# A nanobody against a phage integrase SAM-like domain protein

The starting design was a nanobody (VHH) lying across helices and a connecting loop of its target, a phage integrase SAM-like domain-containing protein from Faecalibacterium. All structures and binding outcomes here were computed predictions, and none was measured in an experiment.

Target sequence, possibly one domain of the protein: MRNRDLRPAARPNPTIQQAFERFQKYNRLKNLSQGSLDFYAAKGRSFFRFLGDTEQPIHTITEETVEDYIFYMKDQKLHDTTINTNLRMVRAFCTGVWKKAIWKSIRSD

Starting nanobody: EVQLQASGGGLVQAGGSLRLSCAASGSTSDIFDMAWYRQSPGKERELVAKSVDSYKKYADSVKGRFTISNDAAKNTVDLQMNSLKPEDTAVYYCNAASDDSSSSYYRNVAVWGQGTQVTVSS

Predicted structure:
């Protein structure tokens, strides 16, 4: 019996967790240093803790999500430089190859 | 292992009030990222209120009527629901994030409580 008649499985939408794993794999392929990878992991932990459930599809991150993250960081009285550094990670994560379609809907200030 | 217990649902007339409570128990000692969601039949689950540290966010449809509050000493998050409307009828779920420190990729594992029914009659 041949398996050619099996319909291909629907492409899974990546979860937030899966998208971050792909983002870091891509960064390693671009020869980013281990220090840079560690930076993204640390800043990612802060953002993903704010999001909560990282098993949700990546498309649940919207422009409002990023605006809420900014309000959250200001409410925690973080320094502006820390806020800007955290947003740099969010922007890099959201503009990765996998997430280009979402980037146009996310405003990082 | 973390478990969540939601309570406080019931039947109430429009204009009335209810207070939902979500208690966390188990191995996670620092639950502070808690949220309330609701789901009506045939609709997707929607965020009602979210609390992360001191930050609070509400769905537009409940602003001014619902108040989320958390008590770190009791590991609980409550949702005070005032001026209830028939459209608030739904199953309400609480949610908390638990840090999975065993993951090299900073995985958060969401824990969901069982739902509690809120029915608002006209």
């Amino acid at each position: 019996m041949r398996n050619r008649d099996l319909r291909p499985a629907a492409r899974p939408n990546p979860t937030i967790q899966q998208a971050f794993e792909r983002f870091q794999k891509y960064n390693r392929l671009k020869n980013l240093s281990q220090g840079s990878l560690d930076f993204y992991a640390a800043k990612g932990r802060s953002f993903f803790r704010f999001l909560g459930d990282t098993e949700q599809p990546i498309h649940t991150i919207t422009e409002e999500t990023v605006e809420d993250y900014i309000f959250y960081m200001k409410d925690q009285k973080l320094h502006d430089t820390t806020i800007n550094t955290n947003l740099r990670m969010v922007r890099a994560f959201c503009t990765g190859v996998w997430k280009k379609a979402i980037w146009k809907s996310i405003r990082s200030d | 292992e973390v478990q969540l217990q939601a309570s406080g649902g019931g039947l109430v007339q429009a204009g009335g009030s209810l207070r939902l409570s979500c208690a966390a128990s188990g191995s996670t000692s620092d639950i502070f990222d808690m949220a309330w969601y609701r789901q009506s039949p045939g609709k997707e689950r929607e965020l009602v209120a979210k609390s992360v540290d001191s930050y609070k966010k509400y769905a537009d449809s409940v602003k001014g009527r619902f108040t989320i509050s958390n008590d770190a000493a009791k590991n609980t998050v409550d949702l005070q629901m005032n001026s209830l409307k028939p459209e608030d009828t739904a199953v309400y779920y609480c949610n908390a994030a638990s840090d999975d420190s065993s993951s090299s990729y900073y995985r958060n594992v969401a824990v969901w409580g069982q739902g509690t029914q809120v029915t608002v009659s006209s």

Numbering runs sequentially along each chain, with no antibody scheme. In the binder's CDR2, Tyr55 lay against target Phe50, Phe71 and Tyr72. Binder Asp53 formed a salt bridge with target Arg49, and binder Lys57 paired with target Glu64 and Asp68. CDR1 rested Phe32 on target Arg49, while CDR3 covered the region around target Arg45 and the target loop from Gly52 to Glu55. Each mutant was built on and compared with the current lead, initially this design.

## CDR2 at the aromatic patch, and the middle of CDR3

The swap Y55P was expected to hurt binding. Besides meeting the target's aromatic patch, binder Tyr55 had hydrogen-bonded to target Asp68 through its side chain and to Asp75 through its backbone. The mutant could not be placed reliably, so its contacts were unknown. Proline has no aromatic ring or backbone NH and restricts loop shape, any of which could have unsettled CDR2.

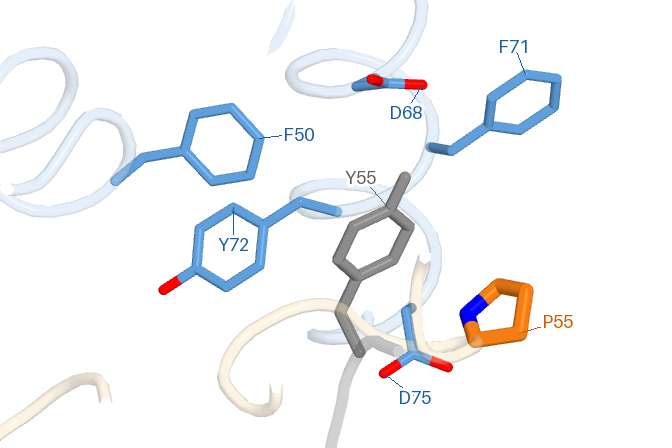
Y55P overlaid on the earlier pose near target Phe50, Phe71 and Tyr72, with the old side chain gray, the new one orange and target residues blue. These views use one predicted model apiece and draw its polar contacts as dashes; the discussion ignores those that don't recur across predictions.

Y105L was expected to make little difference. Binder Tyr105 had leaned on target Glu21, which leucine only grazed, and binder Asn108 picked up packing against target Thr54. The ring's contact with Glu21 seemed dispensable, and the starting design remained the current lead.

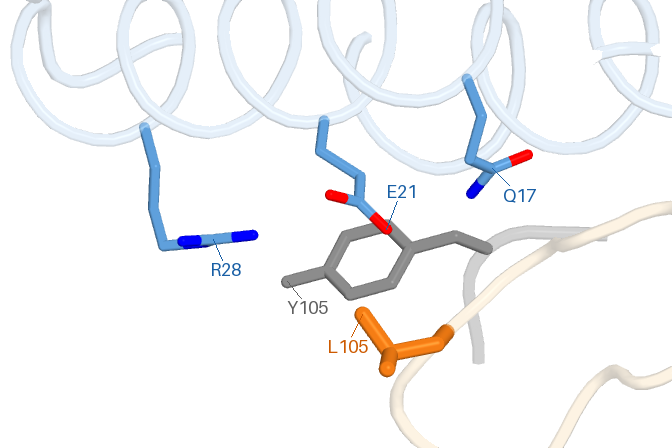
Y105L with target Gln17, Glu21 and Arg28.

Together, S54N, Y55K and D99N were expected to hurt. Binder Ser54 had hydrogen-bonded to target Asp75 and Gln76, binder Tyr55 had covered the aromatic patch, and binder Asp99 had paired with target Arg45. No dependable pose emerged for the mutant. Placing a charged lysine against aromatic rings and neutralizing a salt bridge were both plausible costs, but their effects could not be separated.

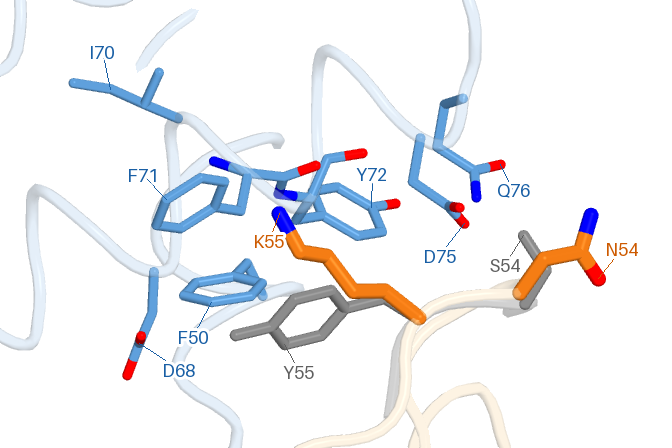
Y55K and S54N overlaid on the earlier pose near target Phe50, Tyr72, Asp75 and Gln76.

On its own, S54N was expected to be neutral. Asparagine held no stable contact, giving up serine's hydrogen bonds to target Asp75 and Gln76. Binder Tyr55 also lost its backbone bond to Asp75, while binder Lys50 and Trp112 gained hydrogen bonds to the target's Leu51 backbone and Asp53, respectively. Serine's bonds thus looked replaceable, which pointed toward Y55K or D99N as the trouble in the previous mutant. The swap was not kept.

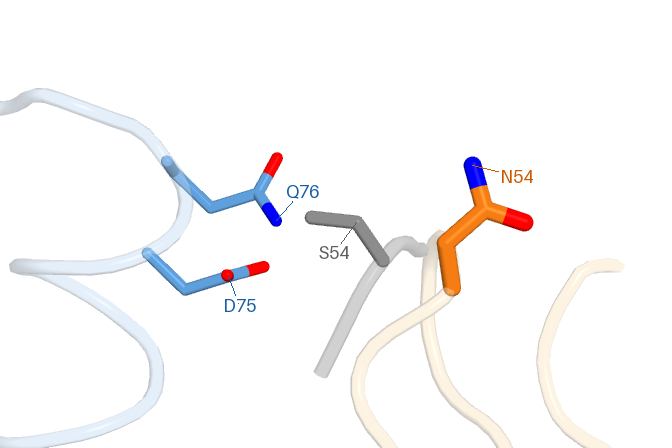
S54N with target Asp75 and Gln76.

Y55W was expected to help greatly, and this mutant became the current lead. Tryptophan retained the packing on target Phe50 and Tyr72 and the backbone bond to Asp75. It gave up target Phe71 and the hydrogen bond to Asp68, lying against Asp68 and Asp75 instead. The broader indole probably covered this helical face more fully, including the carbon atoms of the acidic side chains. Elsewhere, binder Lys50 bonded to the target's Leu51 backbone, and binder Asn108 added packing and a backbone-to-backbone bond with target Thr54.

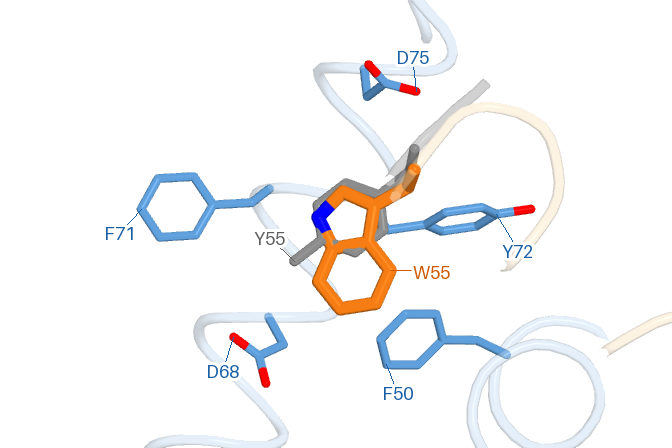
Y55W among target Phe50, Asp68, Phe71, Tyr72 and Asp75.

## Charge pairs and packing across CDR2 and CDR3

The combination of D53R, Y106R and R107M was expected to hurt. Binder Asp53 had held target Arg49 by a salt bridge and Tyr72 by a hydrogen bond and packing, whereas arginine merely rested on target Gln76. In CDR3 the neighbors roughly exchanged roles. Binder Arg106 took over target Gln17 and Glu55 from Arg107, while binder Met107 settled on target Phe20, Arg45 and Phe48, about where Tyr106 had been. Backbone bonds from the binder to target Asp75 and Thr54 disappeared. Reversing the charge opposite Arg49 was a likely cost, though the CDR3 rearrangement could equally have mattered.

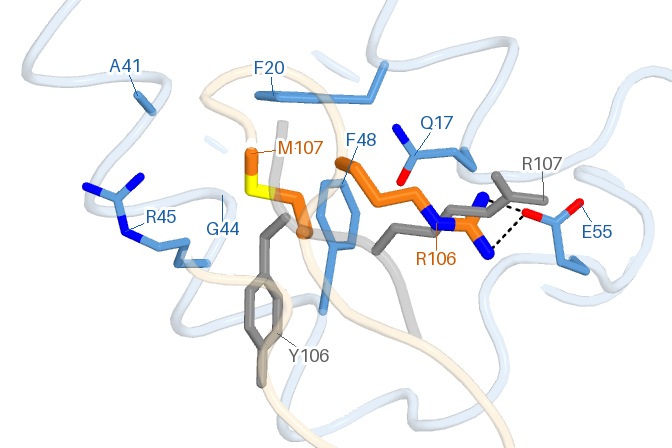
R107M and Y106R with target Gln17, Phe20, Arg45, Phe48 and Glu55.

No real change was expected from Y105R, and it was left out. Binder Tyr105 only brushed target Gln17 in the current lead, and arginine found no lasting partner, so there was apparently little to lose or gain.

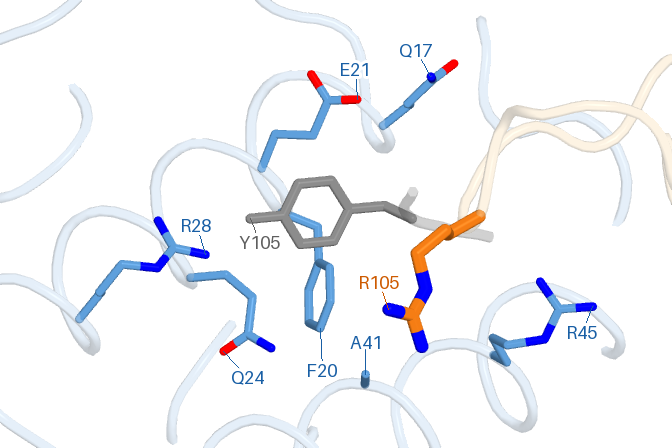
Y105R with target Gln17, Glu21 and Arg45.

V52T, W55Y and A97V were jointly expected to leave binding about the same, so the current lead kept Trp55. Binder Val52 had packed against target Phe50 and Tyr72, which the more polar threonine only skimmed. Binder Tyr55 held those rings but lacked tryptophan's contacts with target Asp68 and Asp75. At the target loop, binder Val97 reached Asp53 as well as alanine's partner Gly52, and binder Asp33 and Tyr37 gained packing on target Gly52 and Gln56. These additions may have offset the loss of tryptophan, although no single swap tested that.

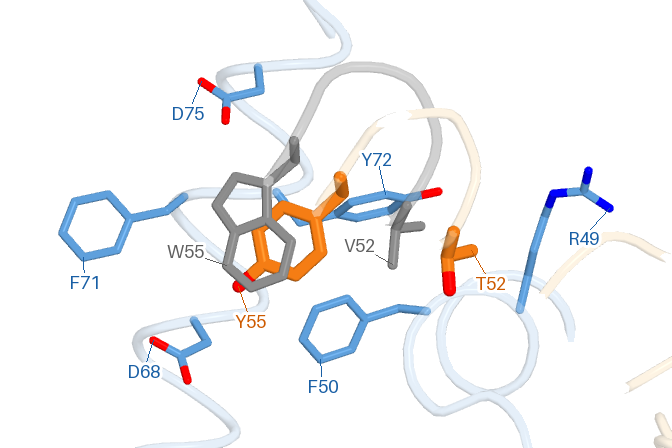
W55Y and V52T with target Arg49, Phe50, Asp68, Tyr72 and Asp75.

Y106F was expected neither to help nor to hurt, and was not adopted. Phenylalanine sat on target Arg45 and Phe48 as tyrosine had, and its backbone gained a hydrogen bond to target Gln17. In this arrangement the ring seemed sufficient without its hydroxyl.

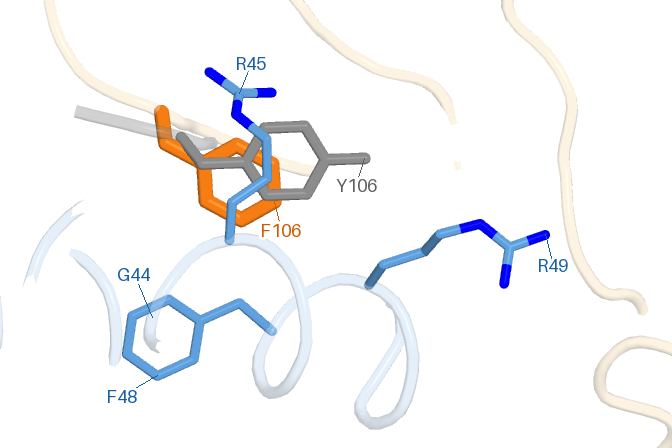
Y106F with target Gly44, Arg45, Phe48 and Arg49.

## The target loop and neighboring Arg49

A110N was expected to hurt badly. Binder Ala110 had fitted against Asp53 of the target loop, and the mutant yielded no trustworthy complex. A methyl group may suit this close approach better than a larger amide that needs hydrogen-bond partners, but there were no new contacts to confirm it.

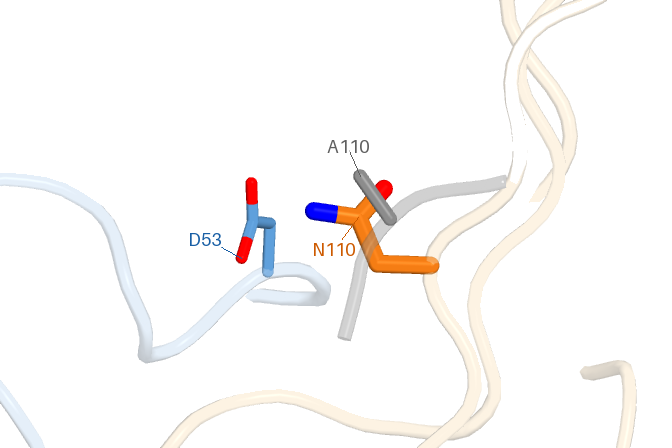
A110N overlaid on the earlier pose beside target Asp53.

In CDR1, F32Y was expected to help, and it joined Y55W in the current lead. The ring stayed against target Arg49, and the added hydroxyl hydrogen-bonded to that residue's backbone. Adding a polar anchor while preserving the packing probably explained the gain. It came even though binder Lys50 lost its bond to target Leu51, and binder Asn108 lost its bond to target Gly52 and its packing on Thr54.

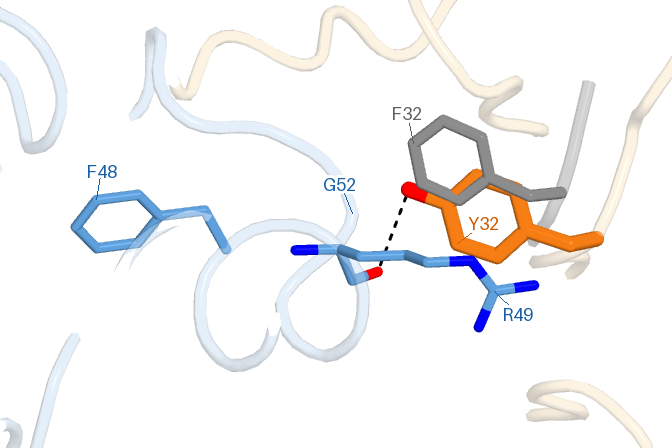
F32Y with target Phe48, Arg49 and Gly52.

## The helical surfaces under CDR3 and CDR2

Made in the new current lead, Y106F was expected to hurt. Binder Tyr106 now lay against target Gln17, Phe20, Glu21 and Phe48, whereas phenylalanine took up the earlier position on Arg45 and Phe48. A restored bond from binder Lys50 to target Leu51 did not make up the difference. The same swap had been neutral before, so the hydroxyl's value seemed to depend on where the ring sat.

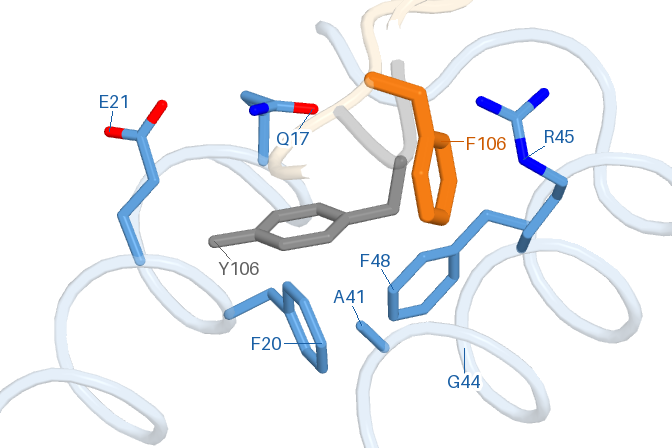
Y106F with target Gln17, Phe20, Glu21, Arg45 and Phe48.

S54Y was expected to hurt severely. Binder Ser54 had bonded to target Asp75 and Gln76, and with tyrosine the nanobody had no reliable placement. Since asparagine had earlier shed those bonds without penalty, the ring's bulk was the likelier problem.

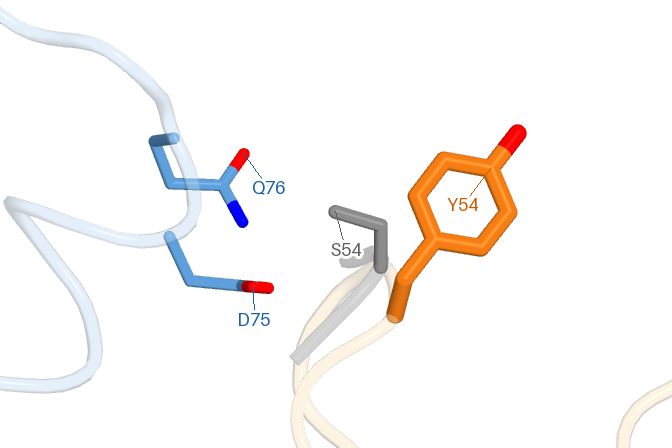
S54Y overlaid on the earlier pose beside target Asp75 and Gln76.

With Y105R in this background, binding was expected to stay much as it was. Tyrosine and arginine each made only glancing contact with target Arg45, consistent with a peripheral position. The current lead stood.

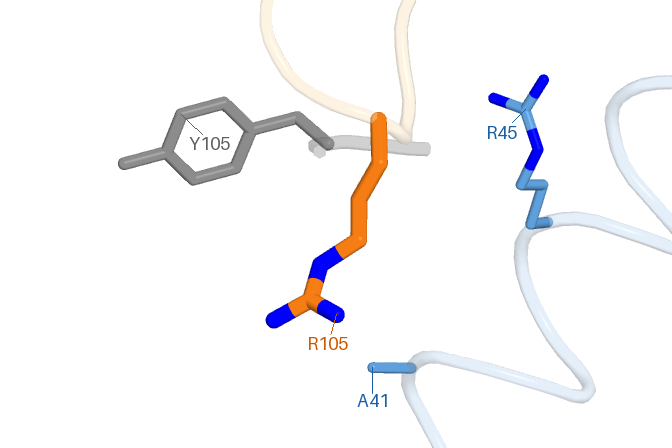
Y105R with target Ala41 and Arg45.

## Around the target loop and the aromatic patch

As a set, D33L, Y105V and V109R were expected to help, and all three entered the current lead. Binder Leu33 lightly touched target Phe50, Leu51 and Gly52, as aspartate had, and also brushed Arg49. Binder Val105 packed against target Arg45, which tyrosine had only grazed. Binder Arg109 gave up valine's packing on target Glu55 and just reached Gly52, while binder Ala97 and Arg107 lost their packing on target Gly52 and Gln17. Removing a charge beside nonpolar residues or fitting Arg45 more closely might have helped, but the contacts gave no clear explanation and no swap could be credited alone.

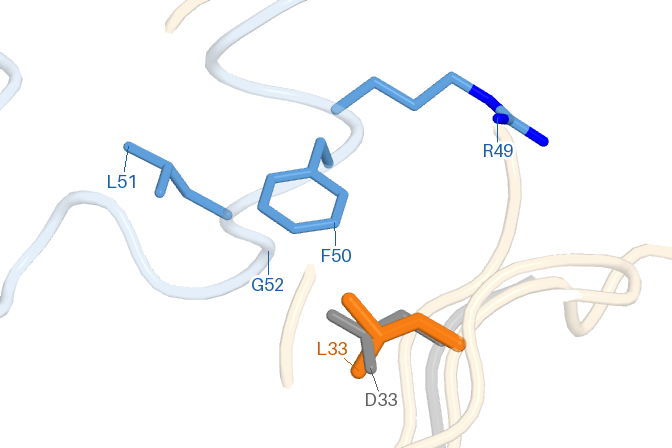
D33L with target Arg49, Phe50, Leu51 and Gly52.

W55F was expected to hurt. Phenylalanine kept contact with target Phe50, Tyr72 and Asp75 and added Phe71, but it lost tryptophan's packing on Asp68 and the backbone bond to Asp75. Binder Arg107 regained target Gln17. The smaller ring apparently covered the aromatic patch while engaging its acidic border less well.

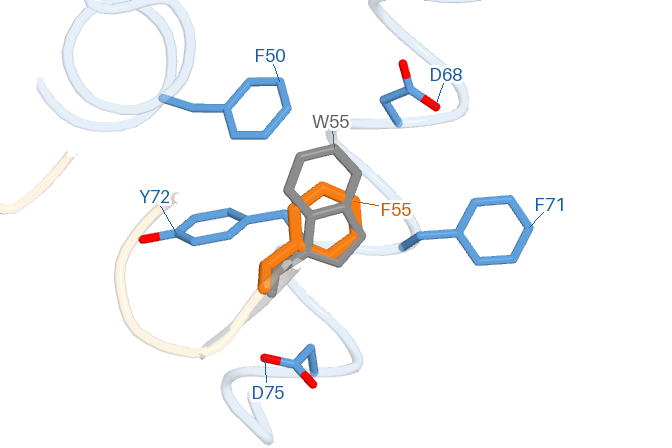
W55F among target Phe50, Asp68, Phe71, Tyr72 and Asp75.

Little effect was expected from N108G, which was not carried forward. Binder Asn108 had hydrogen-bonded to target Asp53 and packed against it and Glu55. Glycine lost these contacts but still held target Thr54 through its backbone. Nearby, binder Asp99 and Ser103 engaged target Arg45 and binder Ala97 returned to target Gly52, while binder Tyr106 let go of target Phe20 and Thr54. CDR3 seemed able to compensate by rearranging.

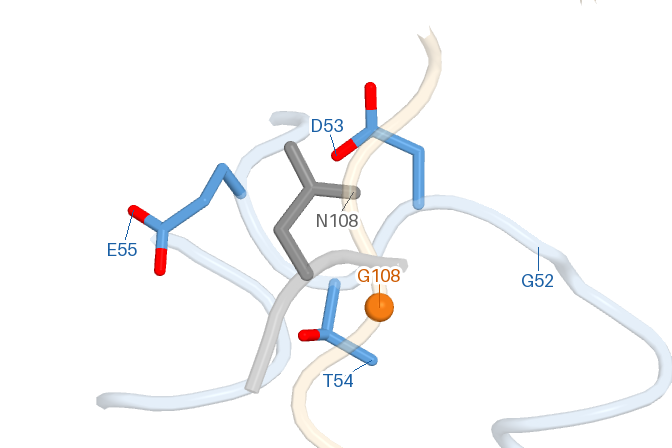
N108G with target Gly52, Asp53, Thr54 and Glu55.

## The whole interface

The best design carried F32Y, D33L, Y55W, Y105V and V109R. It was predicted to bind far better than the start, with a confidently modelled interface.

Final nanobody: EVQLQASGGGLVQAGGSLRLSCAASGSTSDIYLMAWYRQSPGKERELVAKSVDSWKKYADSVKGRFTISNDAAKNTVDLQMNSLKPEDTAVYYCNAASDDSSSSVYRNRAVWGQGTQVTVSS

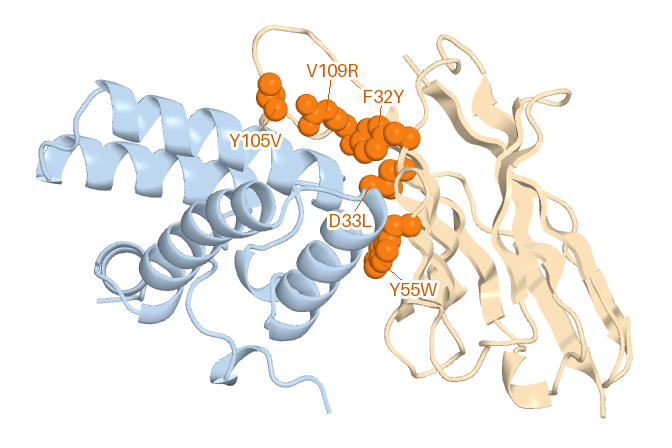
The final complex, with the target pale blue, the binder pale orange and side chains that differ from the start as orange spheres.

The predictions favored an interface built on aromatic side chains. Tryptophan at binder position 55 gave the clearest gain, spanning target Phe50 and Tyr72 and the adjacent Asp68 and Asp75. Tyrosine suited binder position 32, where it both packed on target Arg49 and bonded to its backbone. With that in place, tyrosine was also preferred at binder position 106, which finally lay against target Phe20, Ala41, Gly44 and Phe48 and bonded to the Ala41 backbone.

Around these rings, the favored design kept complementary charges, with binder Asp53 and Asp99 facing target Arg49 and binder Lys57 facing target Glu64 and Asp68, though none was tested alone. Binder Leu33, Val105 and Arg109 were supported only as a group. Position 105 tolerated varied side chains, and position 108 could do without one.

The predictions favored small residues at binder positions 54 and 110, and weighed heavily against tyrosine at the former and asparagine at the latter. They also argued against proline or phenylalanine at 55 and, on the weaker evidence of combined swaps, a positive charge at binder position 53 or 55.